# Side-chain replacements in a minibinder against a stress-response A/B barrel protein

The target was the stress-response A/B barrel domain-containing protein from Agaricomycetes.

Target sequence: MAIQHVVLSKFKADVDEAGQAKIFNIARGYLATIPQAKNAAVGPPINSRLSRGYTYGMVVTFDDSTALGAYLQHPQHLALIQALNPYTEGMMVYQIEVPDGVMSKL

Starting minibinder sequence: SELDRIARNTAAAMFPKASDSMKRKIADGVAEVIENDGENEDLTLEELVEKAVKAIKKKGGDVKAVDPDINLFRQFVQVAYQVSMLLLREARKQ

Modelled complex:
């Protein structure tokens, strides 16, 4: 079963809009090197009023739990965590298992 | 155990400046807490993190010496927890 891996996080107060844009590019760069991480998206919420104080998120698709496990342990994922850690102060992780064929009929 | 291996590899990657002894104590303490308490739904992640800090201290380690605000350590516990629960879930499908 495919997995939608959702991470919501908060920038520290001293990270301005230009700094946030740079952090998004860094995160996308790390994610692009991880073969299990498909359809990765990183960015701010469209509607900050509904975001409950989370100021950015990541959504990544995995083919199955084995791919998610490999991603979590992947050196580039661990490097991503270390790169983002100085700029973030909160994190929520939520994982949705998707029955085969629900997200894609292919 | 596979959890022990994962915890050791992850600690080495996330705390590269820590001594080998400190990395081992961090990994062992986290693996112990997740093995003993990871499936206890009454505990929050923060409570697991607090238990892990205490377990490491009992082994002669000091999380705050390598991560003073424990933010990176919290993420380490979260990674190890997620992988452990995925392994348990896969094992139970048999």
């Amino acid at each position: 079963m495919a997995i939608q891996h959702v991470v919501l996080s908060k920038f520290k107060a001293d990270v301005d809009e230009a700094g946030q844009a740079k952090i998004f590019n860094i995160a996308r760069g790390y994610l692009a090197t991880i073969p299990q991480a498909k359809n990765a998206a990183v960015g701010p919420p469209i509607n900050s009023r509904l975001s409950r104080g989370y100021t950015y998120g990541m959504v990544v698709t995995f083919d199955d739990s084995t791919a998610l496990g490999a991603y979590l342990q992947h050196p580039q994922h661990l490097a991503l965590i270390q790169a983002l850690n100085p700029y973030t102060e909160g994190m929520m992780v939520y994982q949705i298992e998707v029955p085969d064929g629900v997200m894609s009929k292919l | 155990s596979e959890l022990d291996r994962i915890a050791r590899n992850t600690a080495a990657a996330m705390f590269p400046k820590a001594s080998d002894s400190m990395k081992r104590k961090i990994a062992d303490g986290v693996a112990e807490v997740i093995e003993n308490d990871g499936e206890n739904e009454d505990l929050t992640l923060e409570e697991l993190v607090e238990k892990a800090v205490k377990a490491i201290k009992k082994k002669g380690g000091d999380v705050k010496a390598v991560d003073p605000d424990i933010n990176l350590f919290r993420q380490f516990v979260q990674v190890a927890y997620q992988v452990s629960m995925l392994l348990l879930r896969e094992a139970r499908k048999q």

Nothing was measured in the laboratory: all structures and outcomes were computational predictions.

## Helices 1 and 4 against the target's helical face

Trial 1 introduced M14H, P16S, V79L and V83H into the starting design, the initial parent, and was predicted to be unfavorable for binding. On binder helix 4, L79 gained packing against target L72, H77 and I81, and H83 hydrogen-bonded to target Q73. On helix 1, however, positions 10 and 14 lost target L78, and I6 lost target Q73. Gains on one helix may have come at the other's expense.

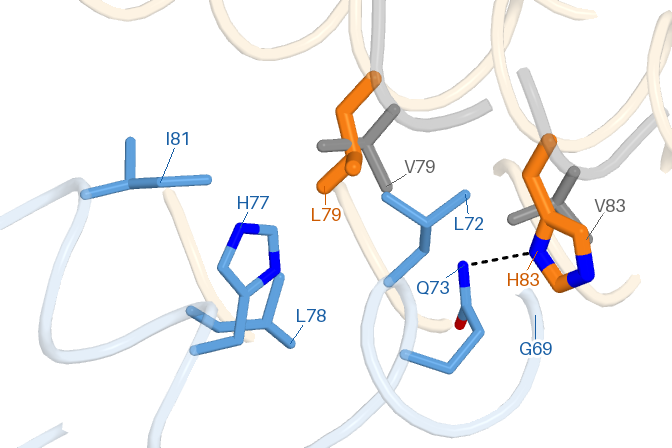
V83H and V79L near target L72, Q73, H77 and I81, with old side chains in gray, new ones in orange and target residues in blue. Only one of the repeated predictions is pictured each time, with dashes for its possible hydrogen bonds; some don't hold up in repeat predictions, and the text doesn't count them.

In trial 2, the helix 4 replacements Q82E, V83A, R89Y and E90R compromised predicted affinity. Binder E82 preserved the glutamine's contacts, but A83 no longer reached target Q73. Y89 exchanged a salt bridge with target E97 for a hydrogen bond, and R90 lost the hydrogen bond to target S65. New bonds from helix 1 to target Q73 apparently did not compensate.

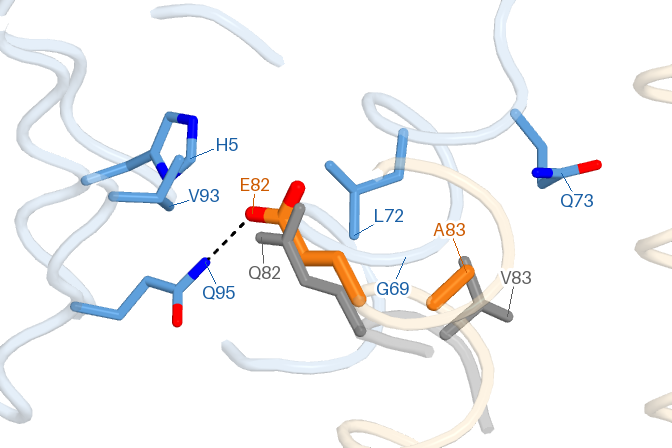
Q82E and V83A beside target L72, Q73 and Q95.

According to the model, I6P and L86S in trial 3 probably impaired recognition severely. Binder P6 still touched target Q73, although proline tends to disturb helices. S86 traded nonpolar packing against target L68 for a hydrogen bond to the backbone of target S65. Either strain in helix 1 or the lost packing could account for the decline.

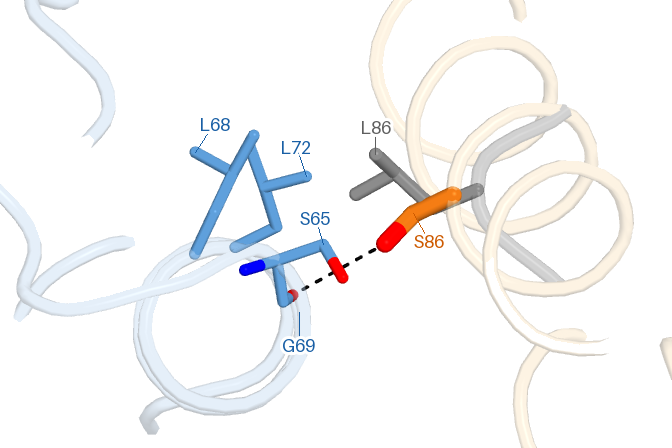
L86S with target S65, L68 and G69.

Trial 4 paired Q75R with L86A, and the prediction was strongly unfavorable. In the parent, Q75 lay against target I81 and hydrogen-bonded to target N85, while L86 met target L68. The variant could not be placed reliably on the target, so its contacts were unknown, but leucine 86 had again given way to a much smaller residue.

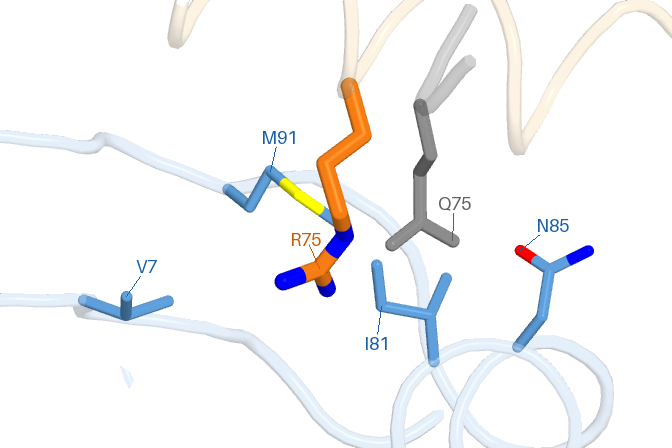
Q75R near target I81, N85 and M91.

The N71H and Q82E replacements of trial 5 lowered computed affinity. Binder N71 had only grazed target N85, whereas H71 hydrogen-bonded to it and to the backbone of target T88. Binder E82 retained target L72 and Q95. The contacts did not explain the loss, though placing a charge beside a leucine may have been costly.

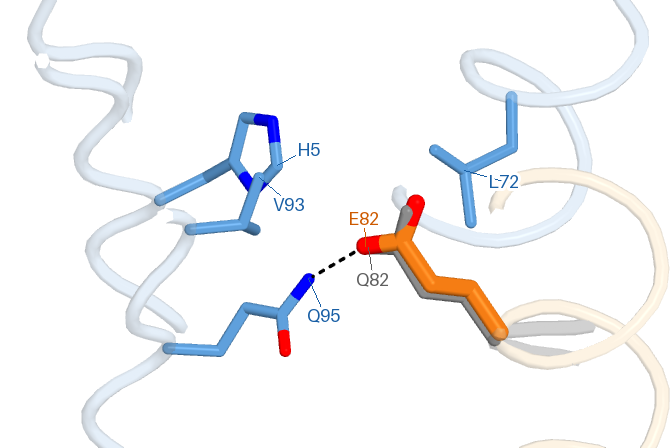
Q82E among target H5, L72, V93 and Q95.

In the model, trial 6 (N71M, L72N, V79I and Q82Y) probably weakened recognition greatly. Binder M71 and I79 gained packing, but N72 replaced the leucine's packing against target Q82 and N85 with a hydrogen bond to the latter. Binder Y82 met target V93 on a strand, giving up target L72 and Q95, which suggested that a ring fitted the glutamine's site poorly.

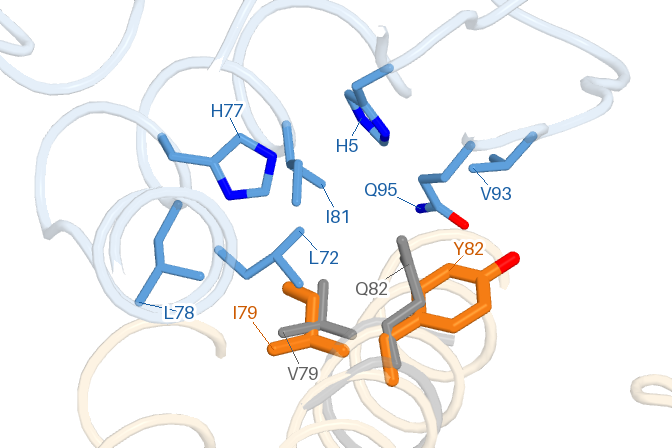
V79I and Q82Y with target L72, H77, I81, V93 and Q95.

For A13G with N71V, in trial 7, the predicted effect was highly unfavorable. Binder A13 had rested on target L78 and made a backbone hydrogen bond to target Q82; glycine scarcely reached either, and position 71 remained peripheral. The binder shifted, and its I6, T10 and L72 each lost packing. Glycine's flexibility and missing methyl group plausibly loosened helix 1.

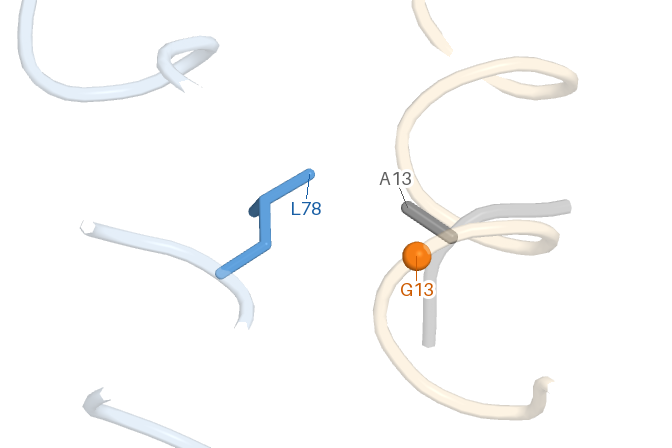
A13G opposite target L78.

The V83I and E90A replacements in trial 8 left predicted affinity about the same, and the starting design remained the parent. Like valine, binder I83 lay against target L72 and Q73. A90 lost contact with target S65, implying that the hydrogen bond there was dispensable, unless isoleucine offset its loss.

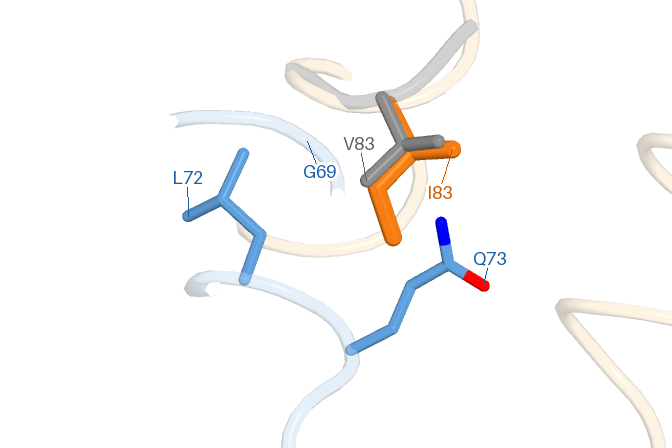
V83I beside target G69, L72 and Q73.

By the model's account, L72Y and Q82E in trial 9 probably impaired recognition. Both new side chains kept their predecessors' partners, while binder A13 lost its backbone bond to target Q82 and T10 gained a bond to target Q73. Every variant carrying Q82E had fared worse, hinting at a preference for the neutral amide, although that replacement was never made alone.

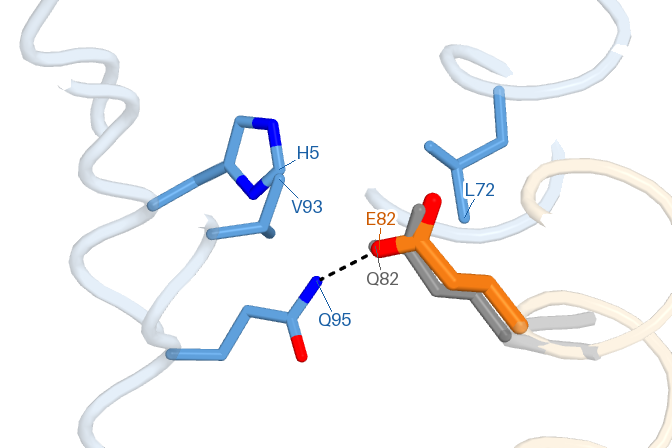
Q82E with target L72, V93 and Q95.

## Around target L78, N85 and the neighboring strand

Trial 11 aside from its numbering is best approached through trial 10, in which M14R and Q75S were predicted to be very unfavorable. Binder M14 had covered target L78 and I81, and Q75 had spanned target I81 and N85. No dependable complex emerged for the variant. A charge on that nonpolar patch, a shorter reach from position 75, or both may have been responsible.

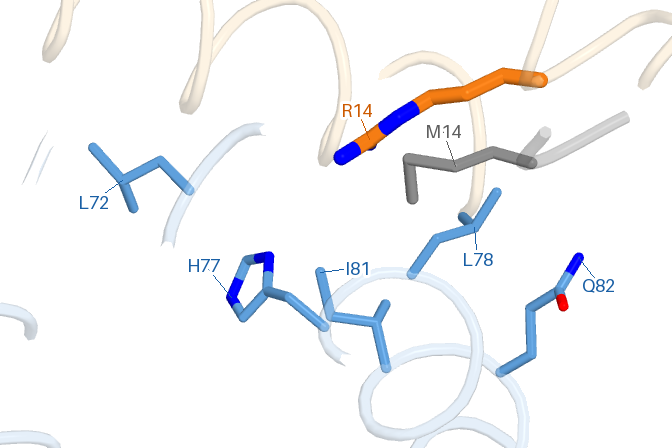
M14R near target L78, I81 and Q82.

The A13I and V83I replacements of trial 11 boosted predicted affinity, and both passed into the new parent. Binder I13 kept alanine's contacts with target L78 and Q82 and extended to target P75, while I83 had the same partners as valine. Since V83I had brought no evident gain in trial 8, broader nonpolar coverage at position 13 was the likelier cause, though it was not isolated.

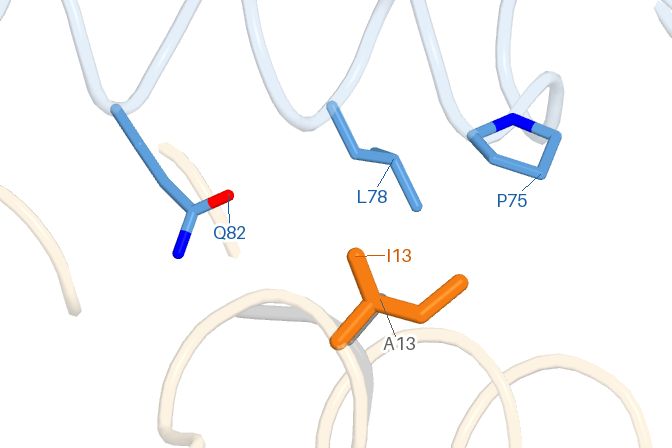
A13I with target P75, L78 and Q82.

The model indicated that I13V, P16H, Q75T and E90L in trial 12 probably impaired recognition. The shorter V13 relinquished target P75, T75 lost the bond to target N85, and position 90 stayed marginal. Binder H16 bonded to target Q82, and binder N71 and L72 to target N85, yet these additions were apparently insufficient, consistent with a useful role for isoleucine's extra carbon.

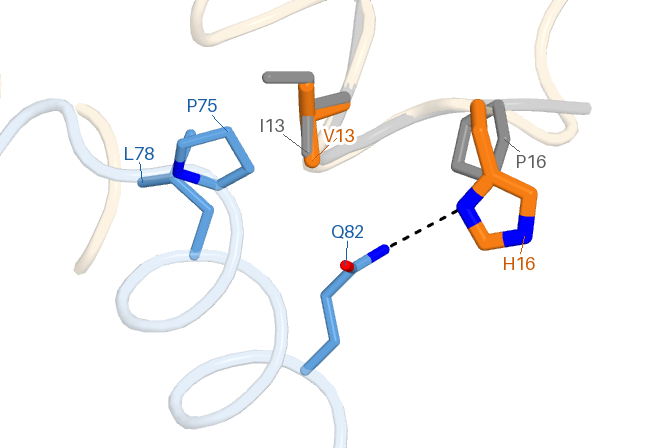
I13V and P16H beside target P75, L78 and Q82.

Trial 13, Q75R with L86V, had essentially no predicted effect and was not carried forward. Binder R75 lost the bond to target N85 but lay along target I81 and M91, while V86 held target L68 and added S65 and G69. Tolerance of arginine here pointed toward L86A as the difficulty in trial 4, although the parents differed.

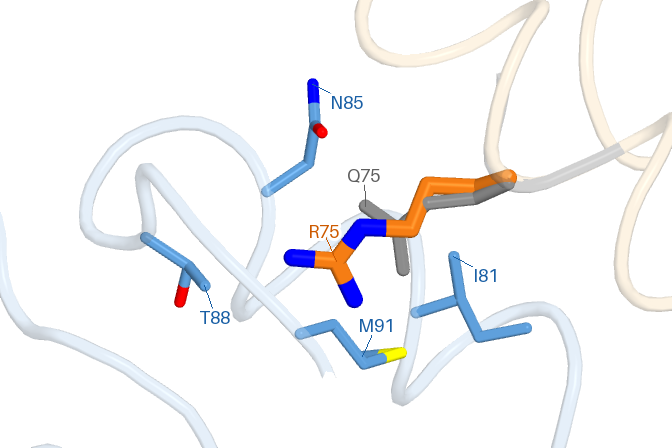
Q75R among target I81, N85, T88 and M91.

In trial 14, N71Q and Q82W sharply reduced modelled affinity. Binder Q71, like asparagine, merely brushed target N85. W82 contacted target L72 and V93 but forfeited the hydrogen bond to target Q95. As with tyrosine earlier, aromatic bulk seemed a poor substitute for a slender side chain with a polar tip.

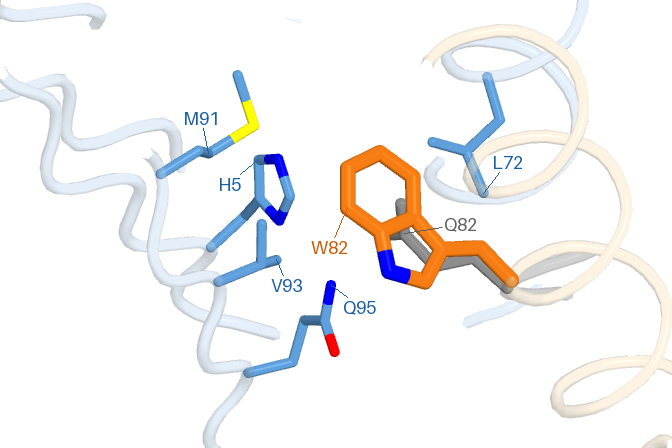
Q82W near target L72, V93 and Q95.

Per the model, Q75N and S84G in trial 15 probably enhanced recognition, and this variant became the parent. Binder N75 kept target I81, gained M91 and released N85. Target N85 instead bonded to binder N71 and the backbone of binder L72, and N71 also reached the backbone of target T88. The shorter amide may have made room for this network, but similar bonds had not rescued trial 12, and G84, despite lacking stable target contact, may have contributed.

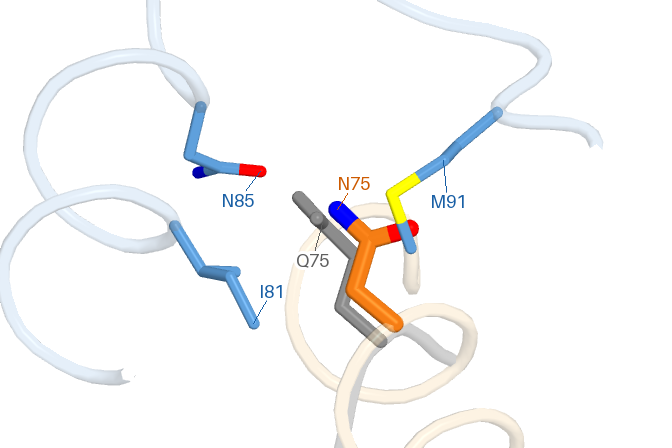
Q75N with target I81, N85 and M91.

## Helix 4 and the binder's loops

Trial 16 combined P16M, D69Y, I83L and L86G, with a strongly unfavorable prediction. The parent's loop residues P16 and D69 had only skimmed the target, whereas I83 engaged target L72 and Q73, and L86 engaged target L68. The variant had no trustworthy bound arrangement, which prevented assigning a cause, but the result fitted the earlier declines with small residues at position 86.

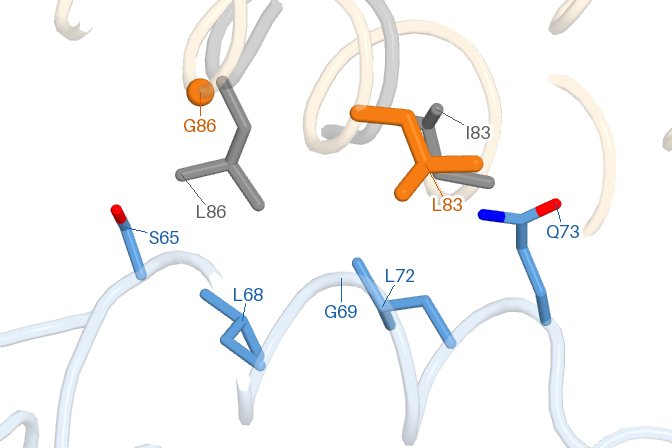
I83L and L86G near target L68, L72 and Q73.

The D69Y and N75F replacements of trial 17 greatly compromised expected affinity. Binder Y69 made no lasting contact, while F75 spread across target I81, N85, T88 and M91. Binder N71 and Q78 lost their bonds to the backbones of target T88 and M91, respectively. The ring may have crowded out these polar interactions, at a cost that a new salt bridge from binder K93 to target E97 did not repay.

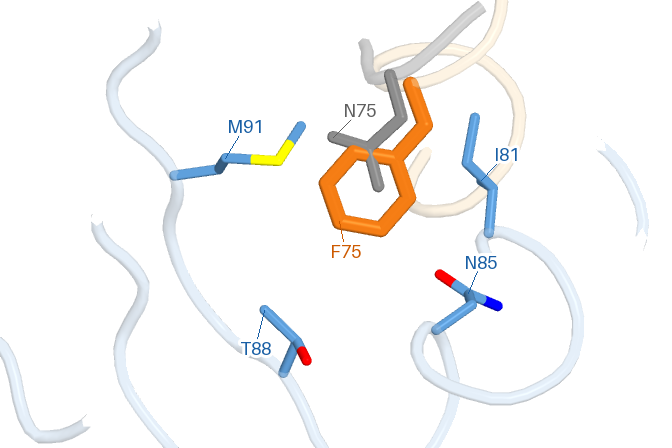
N75F among target I81, N85, T88 and M91.

As modelled, T10S, A65K, N71Q and A80M in trial 18 probably improved recognition, and all four entered the parent. Binder Q71 kept asparagine's bonds, added one to the backbone of target N85 and reached target E89, while V79 settled against target L72 and H77. S10 largely withdrew from target L78, binder I13, N75 and Q78 each lost an interaction, and K65 and M80 made no steady contact. Glutamine's reach may have helped, but it had formed no such bonds in trial 14, so its value probably depended on context.

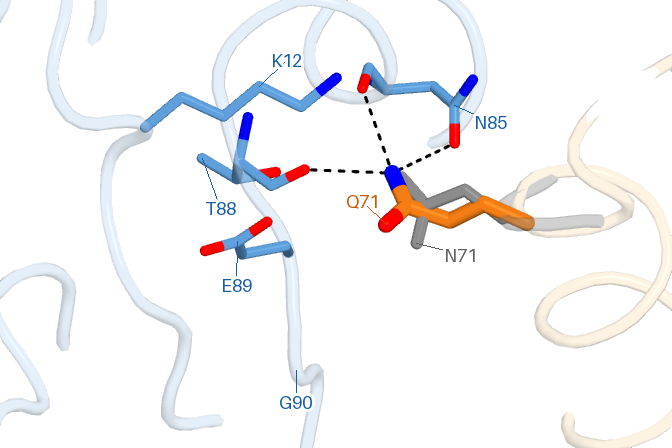
N71Q beside target N85, T88 and E89.

Trial 19, P16Q with V79K, was computed to be markedly unfavorable. In the parent, P16 rested against target Q82, and V79 against target L72 and H77. The variant's position on the target was uncertain. Burying a charged lysine in the valine's site was a plausible cause, although loss of the loop proline could not be excluded.

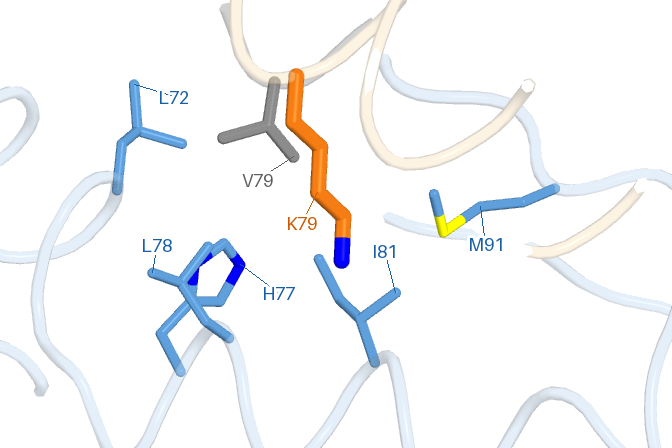
V79K, with the variant laid onto the parent's pose, near target L72, H77 and I81.

## The interface as a whole

The best design came from trial 18 and was predicted to bind far better than the starting design, through a confidently modelled interface. It carried T10S, A13I, A65K, N71Q, Q75N, A80M, V83I and S84G.

Final sequence: SELDRIARNSAAIMFPKASDSMKRKIADGVAEVIENDGENEDLTLEELVEKAVKAIKKKGGDVKKVDPDIQLFRNFVQVMYQIGMLLLREARKQ

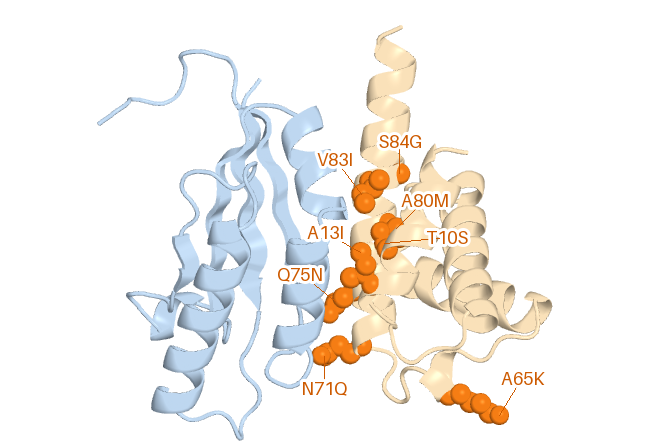
The final complex, with the target in pale blue, the binder in pale orange and side chains that differ from the start as orange spheres.

Because replacements always came in groups, the preferences of individual positions remained inferences. The predictions favored nonpolar side chains along the target's helices: binder I13 and M14 over target P75, L78 and I81, binder V79 and I83 around target L72, and leucine or valine at position 86 against target L68. Binder I6, P16 and L72 extended this packing.

Toward the target's loop and strand, the predictions favored neutral amides: binder Q71 bonding to target N85 and T88, a compact N75 beside target M91, and binder Q82 bonding to target Q95. Binder R74 bonded to the backbone of target M91, and R89 paired with target E97. They disfavored designs with proline or glycine in helix 1, charges at positions 14, 79 or 82, aromatic rings at 75 or 82, or very small residues at 86. Added contacts often brought no predicted benefit when established ones were lost.